Nanobody variants against bacterial ribosomal protein uL23

The site on uL23 poses a mixed chemical problem. Exposed greasy and aromatic side chains (Tyr4, Tyr5, Ile7, Phe28, Ile46, Phe47, Leu93, Phe94) sit among charged ones of both signs: Lys8, Lys45 and Lys48 against Glu9, Glu92 and Glu95. A binder has to cover the greasy surface without stranding a charge, and match the charges without giving up that cover. The target, large ribosomal subunit protein uL23 from Bacteria, is a protein of the ribosome's large subunit; the chain here may be only one domain of it.

Target sequence: MDVYYVIKEPLITEKVTQGKAEVNKYYFSVDPQATKDDVKKAVEKIFKVNVTGVRTITVHGKARVNPRSRRPIPAQKWKKAIVTLKKGNKIELFEGV

The binder is a nanobody (VHH), which reaches its target mainly through three loops, CDR1, CDR2 and CDR3. Its residues are numbered sequentially along the chain, not by an antibody scheme.

Starting binder sequence: QVQLVESGGGLVQAGDSLTLSCAASGRTSSAYIMGWFRQHPGKEREFVASIILISGDTYYADSVKGRFTISRDDVKNMVYLQMNSLKPEDTAVYYCAASTRFNGPDDPRYYKYWGQGTQVTVSS

Every structure and every effect on binding described here is computed; none has been measured. The model does not place the starting binder on the target with confidence, so contacts can't be read for it. Each variant is compared with the incumbent, the best design so far.

The binding call for p.Ile54Leu, in CDR2 of the binder, is a predicted tie with the incumbent. Both side chains are aliphatic and the same size, so a small effect is plausible. Neither model gives a dependable placement, so there are no contacts to check this against. The incumbent stays.

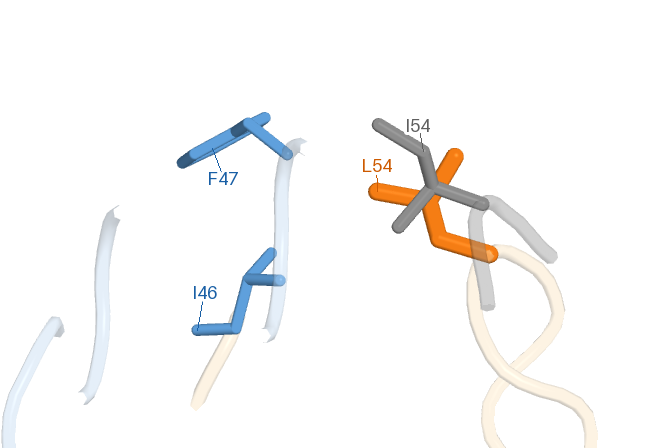
Close-up of p.Ile54Leu, with the old side chain in gray, the new one in orange, and target residues Ile46 and Phe47 in blue. Only one of the repeated predictions is pictured each time, with dashes for its possible hydrogen bonds; the text goes by what most predictions agree on, which may be fewer bonds.

According to the structural model, p.Ser55Trp, next door in CDR2, decreases predicted binding to the target. The edit replaces a small polar side chain with the largest aromatic one, and bulk may be the trouble. With the pose uncertain before and after, that stays a guess. Ser55 is kept.

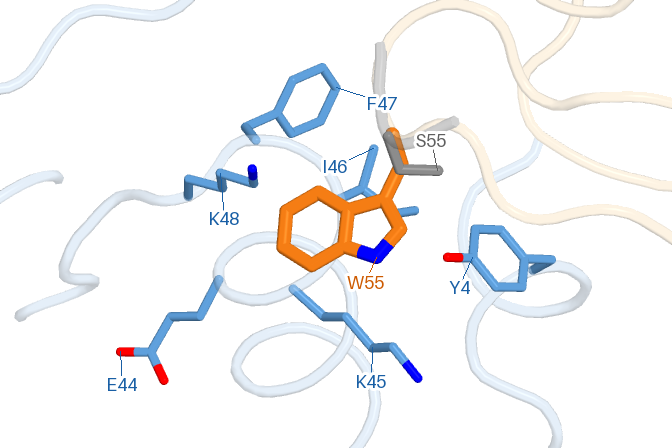
Close-up of p.Ser55Trp, with target residues Tyr4, Glu44, Lys45, Ile46, Phe47 and Lys48.

Here's my read on p.Phe102Arg, in CDR3: probably a loss in predicted affinity. The edit trades an uncharged aromatic ring for a long, positively charged chain. Neither model is settled enough to show what the ring was touching, so the contacts leave the result unexplained. Phe102 stays.

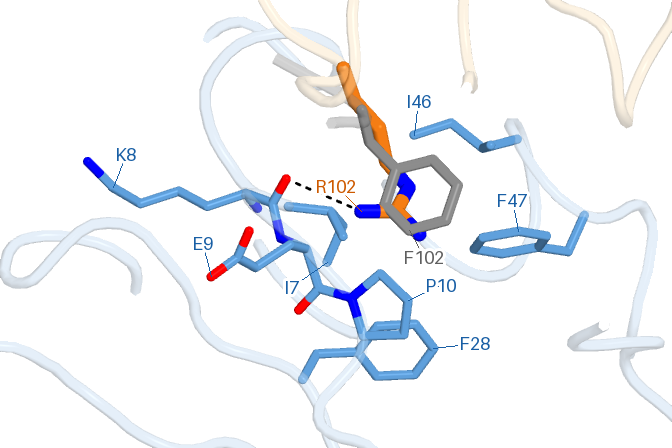
Close-up of p.Phe102Arg, with target residues Ile7, Lys8, Glu9, Pro10, Phe28, Ile46 and Phe47.

The p.Tyr59Trp variant, at the far end of CDR2, should bind the target about as well as the incumbent, by prediction. The binder's Trp59 now rests against the target's Tyr4, whereas Tyr59 had no reliable placement. One aromatic has replaced another, and the new contact brings no predicted benefit. The edit is not carried forward.

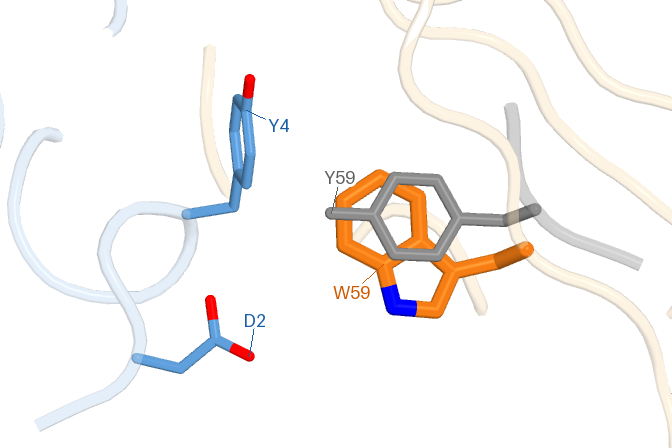
Close-up of p.Tyr59Trp, with target residues Asp2 and Tyr4.

With p.Phe102Tyr in place, the target is predicted to be engaged worse than by the incumbent. This edit is far gentler than arginine at the same CDR3 position: it keeps the ring and adds one hydroxyl. The added polarity may be what costs, but no trustworthy contacts exist on either side of the comparison. Phe102 stays again.

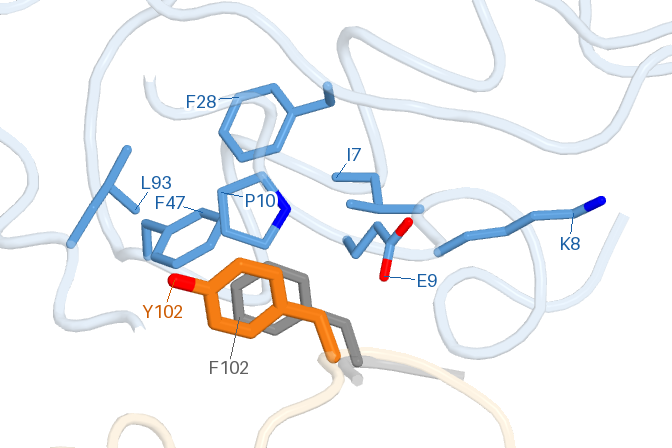
Close-up of p.Phe102Tyr, with target residues Ile7, Lys8, Glu9, Pro10, Phe28, Phe47 and Leu93.

The binding call for p.Tyr59Val, back in CDR2, is a predicted gain. The binder's Val59 sits against the target's Tyr4, where the old tyrosine had no dependable contact. Trp59 reached the same residue without improving the prediction, so touching Tyr4 is not the whole story; a smaller greasy side chain may simply fit better. This variant becomes the incumbent.

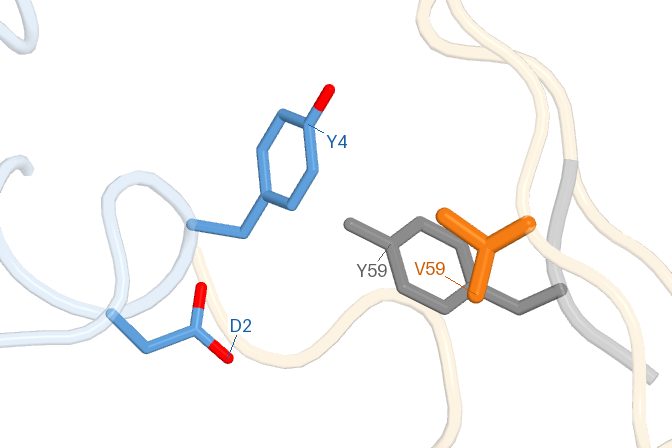
Close-up of p.Tyr59Val, with target residues Asp2 and Tyr4.

According to the structural model, p.Tyr32Met, in CDR1, leaves predicted binding to the target unaffected. In the incumbent, Tyr32 lies against the target's Pro10 and its side chain hydrogen-bonds to the backbone of Phe94. Met32 gives up both and only grazes Leu93. On contacts alone a loss would be expected, and nothing in the model accounts for the tie. Tyr32 is kept.

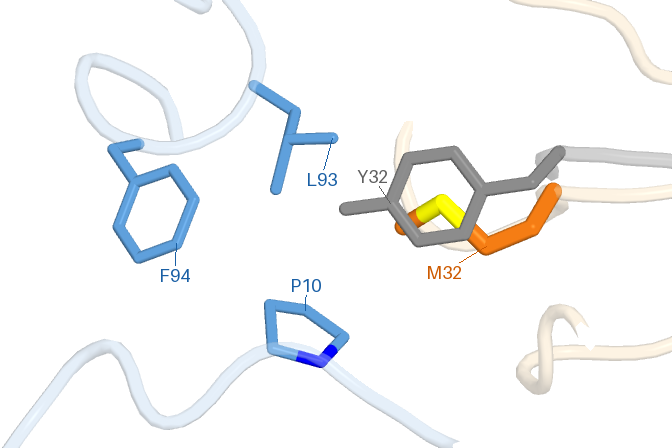
Close-up of p.Tyr32Met, with target residues Pro10, Leu93 and Phe94.

Here's my read on p.Asp57Phe, in CDR2: probably a loss in predicted affinity. The binder's Asp57 hydrogen-bonds to the target's Tyr4, lies against it, and forms a salt bridge with Lys45. Phenylalanine can do neither polar job, and its model no longer settles on a placement. Losing the charge pairing is a likely contributor, though the added bulk could matter too. Asp57 remains.

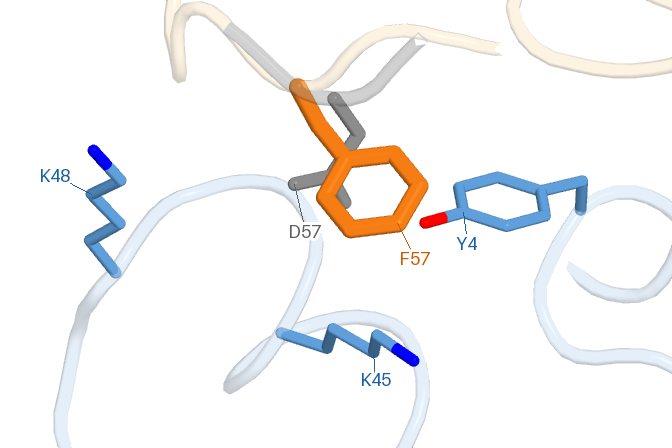
Close-up of p.Asp57Phe, with target residues Tyr4, Lys45 and Lys48.

The p.Arg101Asp variant, in CDR3, should bind the target far less tightly than the incumbent, by prediction. The binder's Arg101 forms a salt bridge with the target's Glu9. Aspartate reverses the charge, so the attraction would become a repulsion, and confidence in the pose is lost. Arg101 stays.

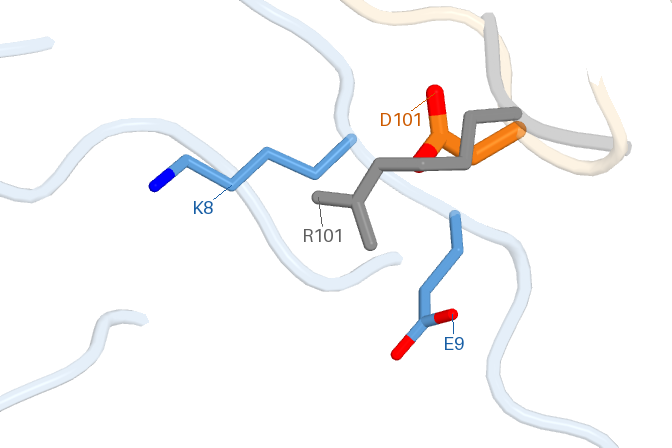
Close-up of p.Arg101Asp, with target residues Lys8 and Glu9.

With p.Asn103Asp in place, also in CDR3, the target is predicted to be engaged better than by the incumbent. Asn103 lies on the target's Lys8 and shares a backbone-to-backbone hydrogen bond with Ile7. Asp103 keeps the Lys8 contact but loses that hydrogen bond. The likely compensation is charge: a negative side chain beside a positive lysine. The edit is carried forward.

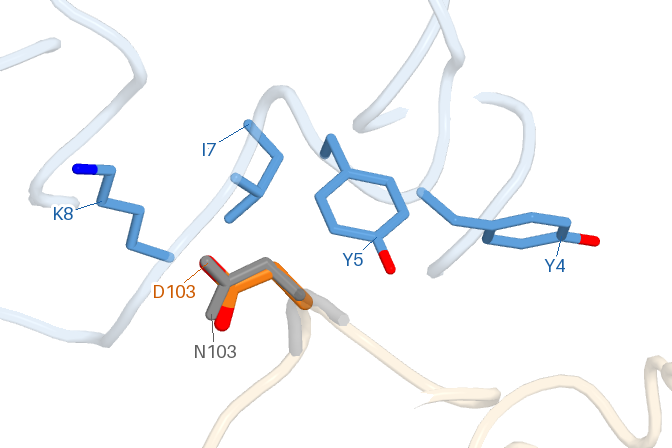
Close-up of p.Asn103Asp, with target residues Tyr4, Tyr5, Ile7 and Lys8.

The binding call for p.Asp103Trp, at the position just changed, is a predicted loss. Trp103 touches more of the target than Asp103 did, spreading over Tyr5, Val6, Ile7, Lys8 and Asp31. Meanwhile the neighboring Phe102 lets go of Lys8, Glu9 and Phe28. The extra contact may not repay the lost negative charge and the displaced phenylalanine. Asp103 stays.

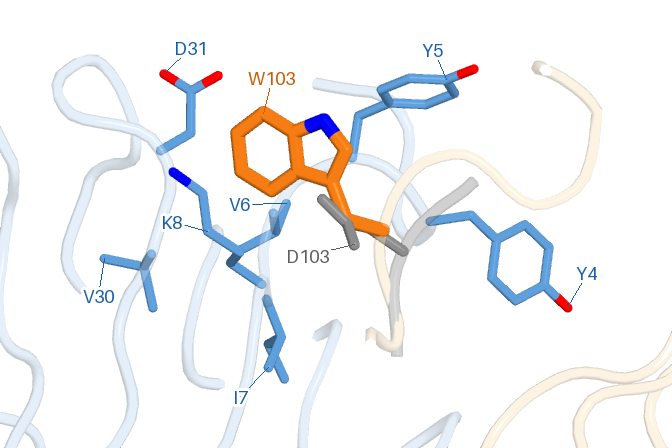
Close-up of p.Asp103Trp, with target residues Tyr4, Tyr5, Val6, Ile7, Lys8, Val30 and Asp31.

According to the structural model, p.Asp107Tyr, further along CDR3, decreases predicted binding to the target. The binder's Asp107 makes only a glancing contact with the target's Tyr5, and Tyr107 makes no lasting one. The variant also leaves Arg101 close to Lys8, two positive charges together, which may add to the cost. Asp107 is kept.

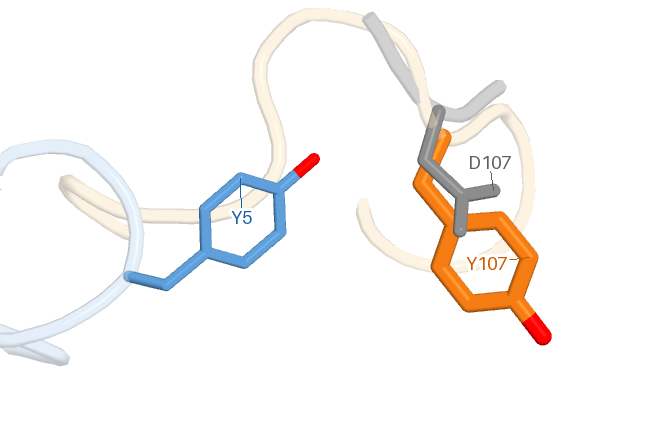
Close-up of p.Asp107Tyr, with target residue Tyr5.

Here's my read on p.Arg101Tyr, in CDR3: probably a large loss in predicted affinity. In the current incumbent Arg101 only grazes the target's Lys8 and Glu9, so its contacts look too modest for so big an effect. Tyrosine removes the positive charge near Glu9, as aspartate did, and again the pose becomes unreliable. Arg101 stays.

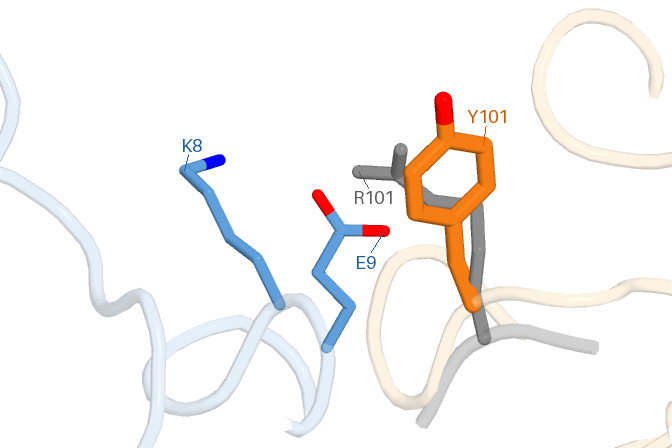
Close-up of p.Arg101Tyr, with target residues Lys8 and Glu9.

The p.Ser29Thr variant, in CDR1, should bind the target about as well as the incumbent, by prediction. The extra methyl group turns a light touch on the target's Phe94 into firmer packing. Elsewhere, Phe102 loses its contact with Leu93 and Arg101 ends up near the like-charged Lys8, which may cancel the benefit. Ser29 remains.

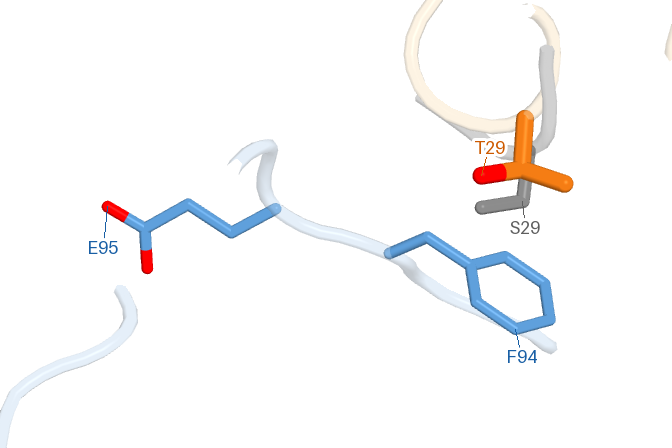
Close-up of p.Ser29Thr, with target residues Phe94 and Glu95.

With p.Asp103Ser in place, the target is predicted to be engaged far worse than by the incumbent. Ser103 gains contacts: it lies against Tyr5 and hydrogen-bonds to the backbone of Ile7 through both its own backbone and its side chain. It loses the packing on Lys8 and, with it, a negative charge beside that lysine. That loss is the likeliest reason, though its size is surprising. Asp103 stays.

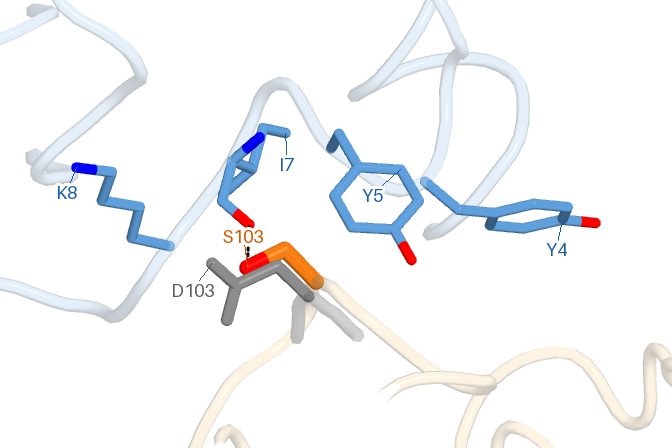
Close-up of p.Asp103Ser, with target residues Tyr4, Tyr5, Ile7 and Lys8.

The binding call for p.Ile54Thr, in CDR2, is a predicted gain. Ile54 lies against the target's Ile46 and Phe47. Thr54 keeps the Phe47 contact and swaps the packing on Ile46 for a side-chain hydrogen bond to that residue's backbone. A side chain that is part greasy and part polar seems to suit this spot. The edit is carried forward.

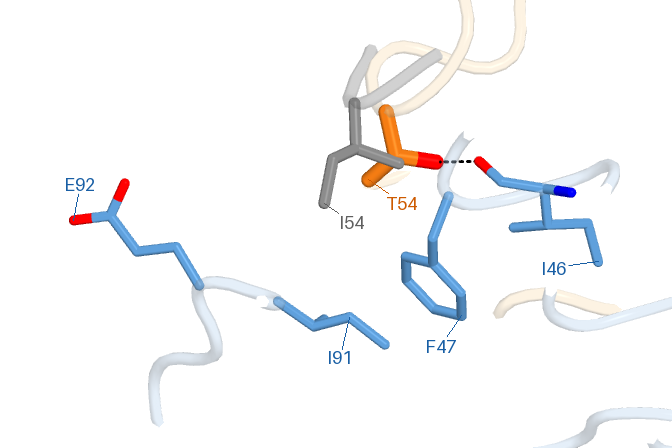
Close-up of p.Ile54Thr, with target residues Ile46, Phe47, Ile91 and Glu92.

According to the structural model, p.Asp57Val, in CDR2, increases predicted binding to the target. Asp57 gives up a hydrogen bond to Tyr4 and salt bridges with Lys45 and Lys48; Val57 packs on Ile46 and Lys48 instead. Around it, Ile52 moves from Tyr4 to Ile46, and Ser55 now lies on Phe47 and hydrogen-bonds to the backbone of Ile46. In CDR1, Ser29 loses its packing on Phe94 and Tyr32 its hydrogen bond to that residue's backbone. A compact greasy side chain may let CDR2 sit better on Ile46, whereas bulkier Phe57 did not help. This variant becomes the incumbent.

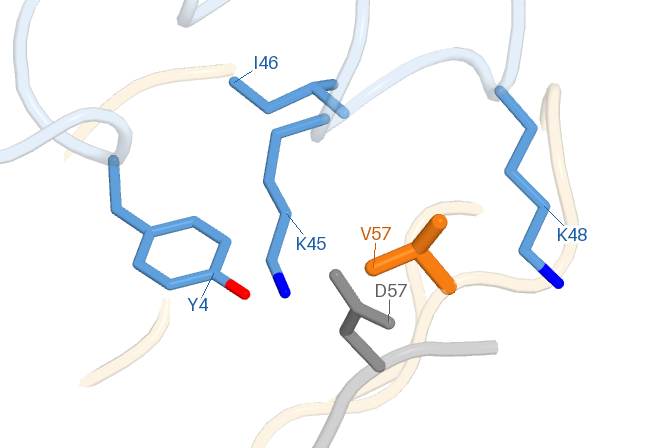
Close-up of p.Asp57Val, with target residues Tyr4, Lys45, Ile46 and Lys48.

Here's my read on p.Ala31Val, in CDR1: probably no real difference in predicted affinity. Neither side chain holds a lasting contact with the target, which fits the result. Phe102 does gain packing on Phe28, without visible benefit. Ala31 stays.

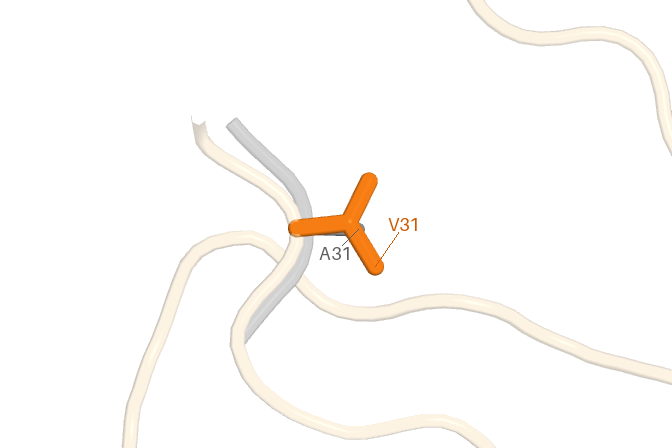
Close-up of p.Ala31Val, with no target residue close enough to be drawn.

The best design is therefore the one carrying p.Ile54Thr/p.Asp57Val/p.Tyr59Val/p.Asn103Asp. It is predicted to bind far better than the starting binder, and the model now places it with confidence.

Final binder sequence: QVQLVESGGGLVQAGDSLTLSCAASGRTSSAYIMGWFRQHPGKEREFVASIILTSGVTVYADSVKGRFTISRDDVKNMVYLQMNSLKPEDTAVYYCAASTRFDGPDDPRYYKYWGQGTQVTVSS

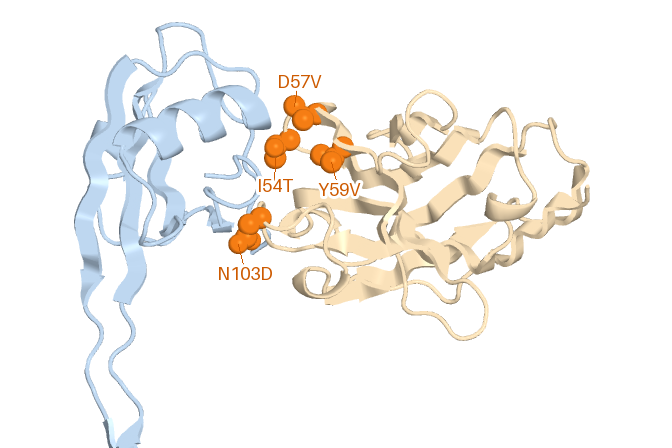
The whole final complex, with the target in pale blue, the binder in pale orange, and the side chains that differ from the start as orange spheres.

What this target wants, as far as the predictions go, is a CDR3 anchor with the right charges beside a compact CDR2. Phe102 is the greasy center, lying in the final model against Ile7, Pro10, Phe47 and Leu93; the predictions favor a plain phenylalanine there over arginine or tyrosine. Position 103 favors aspartate beside Lys8 over asparagine, serine or tryptophan, even when the alternatives make more contacts. Position 101 favors arginine, with large predicted losses for aspartate and tyrosine. The reason is less certain, since the final model shows Arg101 near Lys8 rather than paired with Glu9. Asp107 is also preferred to tyrosine.

In CDR2, the predictions favor small or medium side chains: threonine at 54, serine at 55, and valine at 57 and 59. Tryptophan at 55 and phenylalanine at 57 are predicted to cost binding, while tryptophan at 59 merely ties with tyrosine. Position 57 also warns against holding on to a salt bridge for its own sake, because valine is predicted to beat the aspartate that made two. The CDR1 edits at 29, 31 and 32 change little, so that loop looks like a poor place to seek gains, though only one edit was tried at each position. Ile52, Gly104, Pro105, Asp106 and Tyr110 also touch the target in the final model, but none was varied, so their importance is open.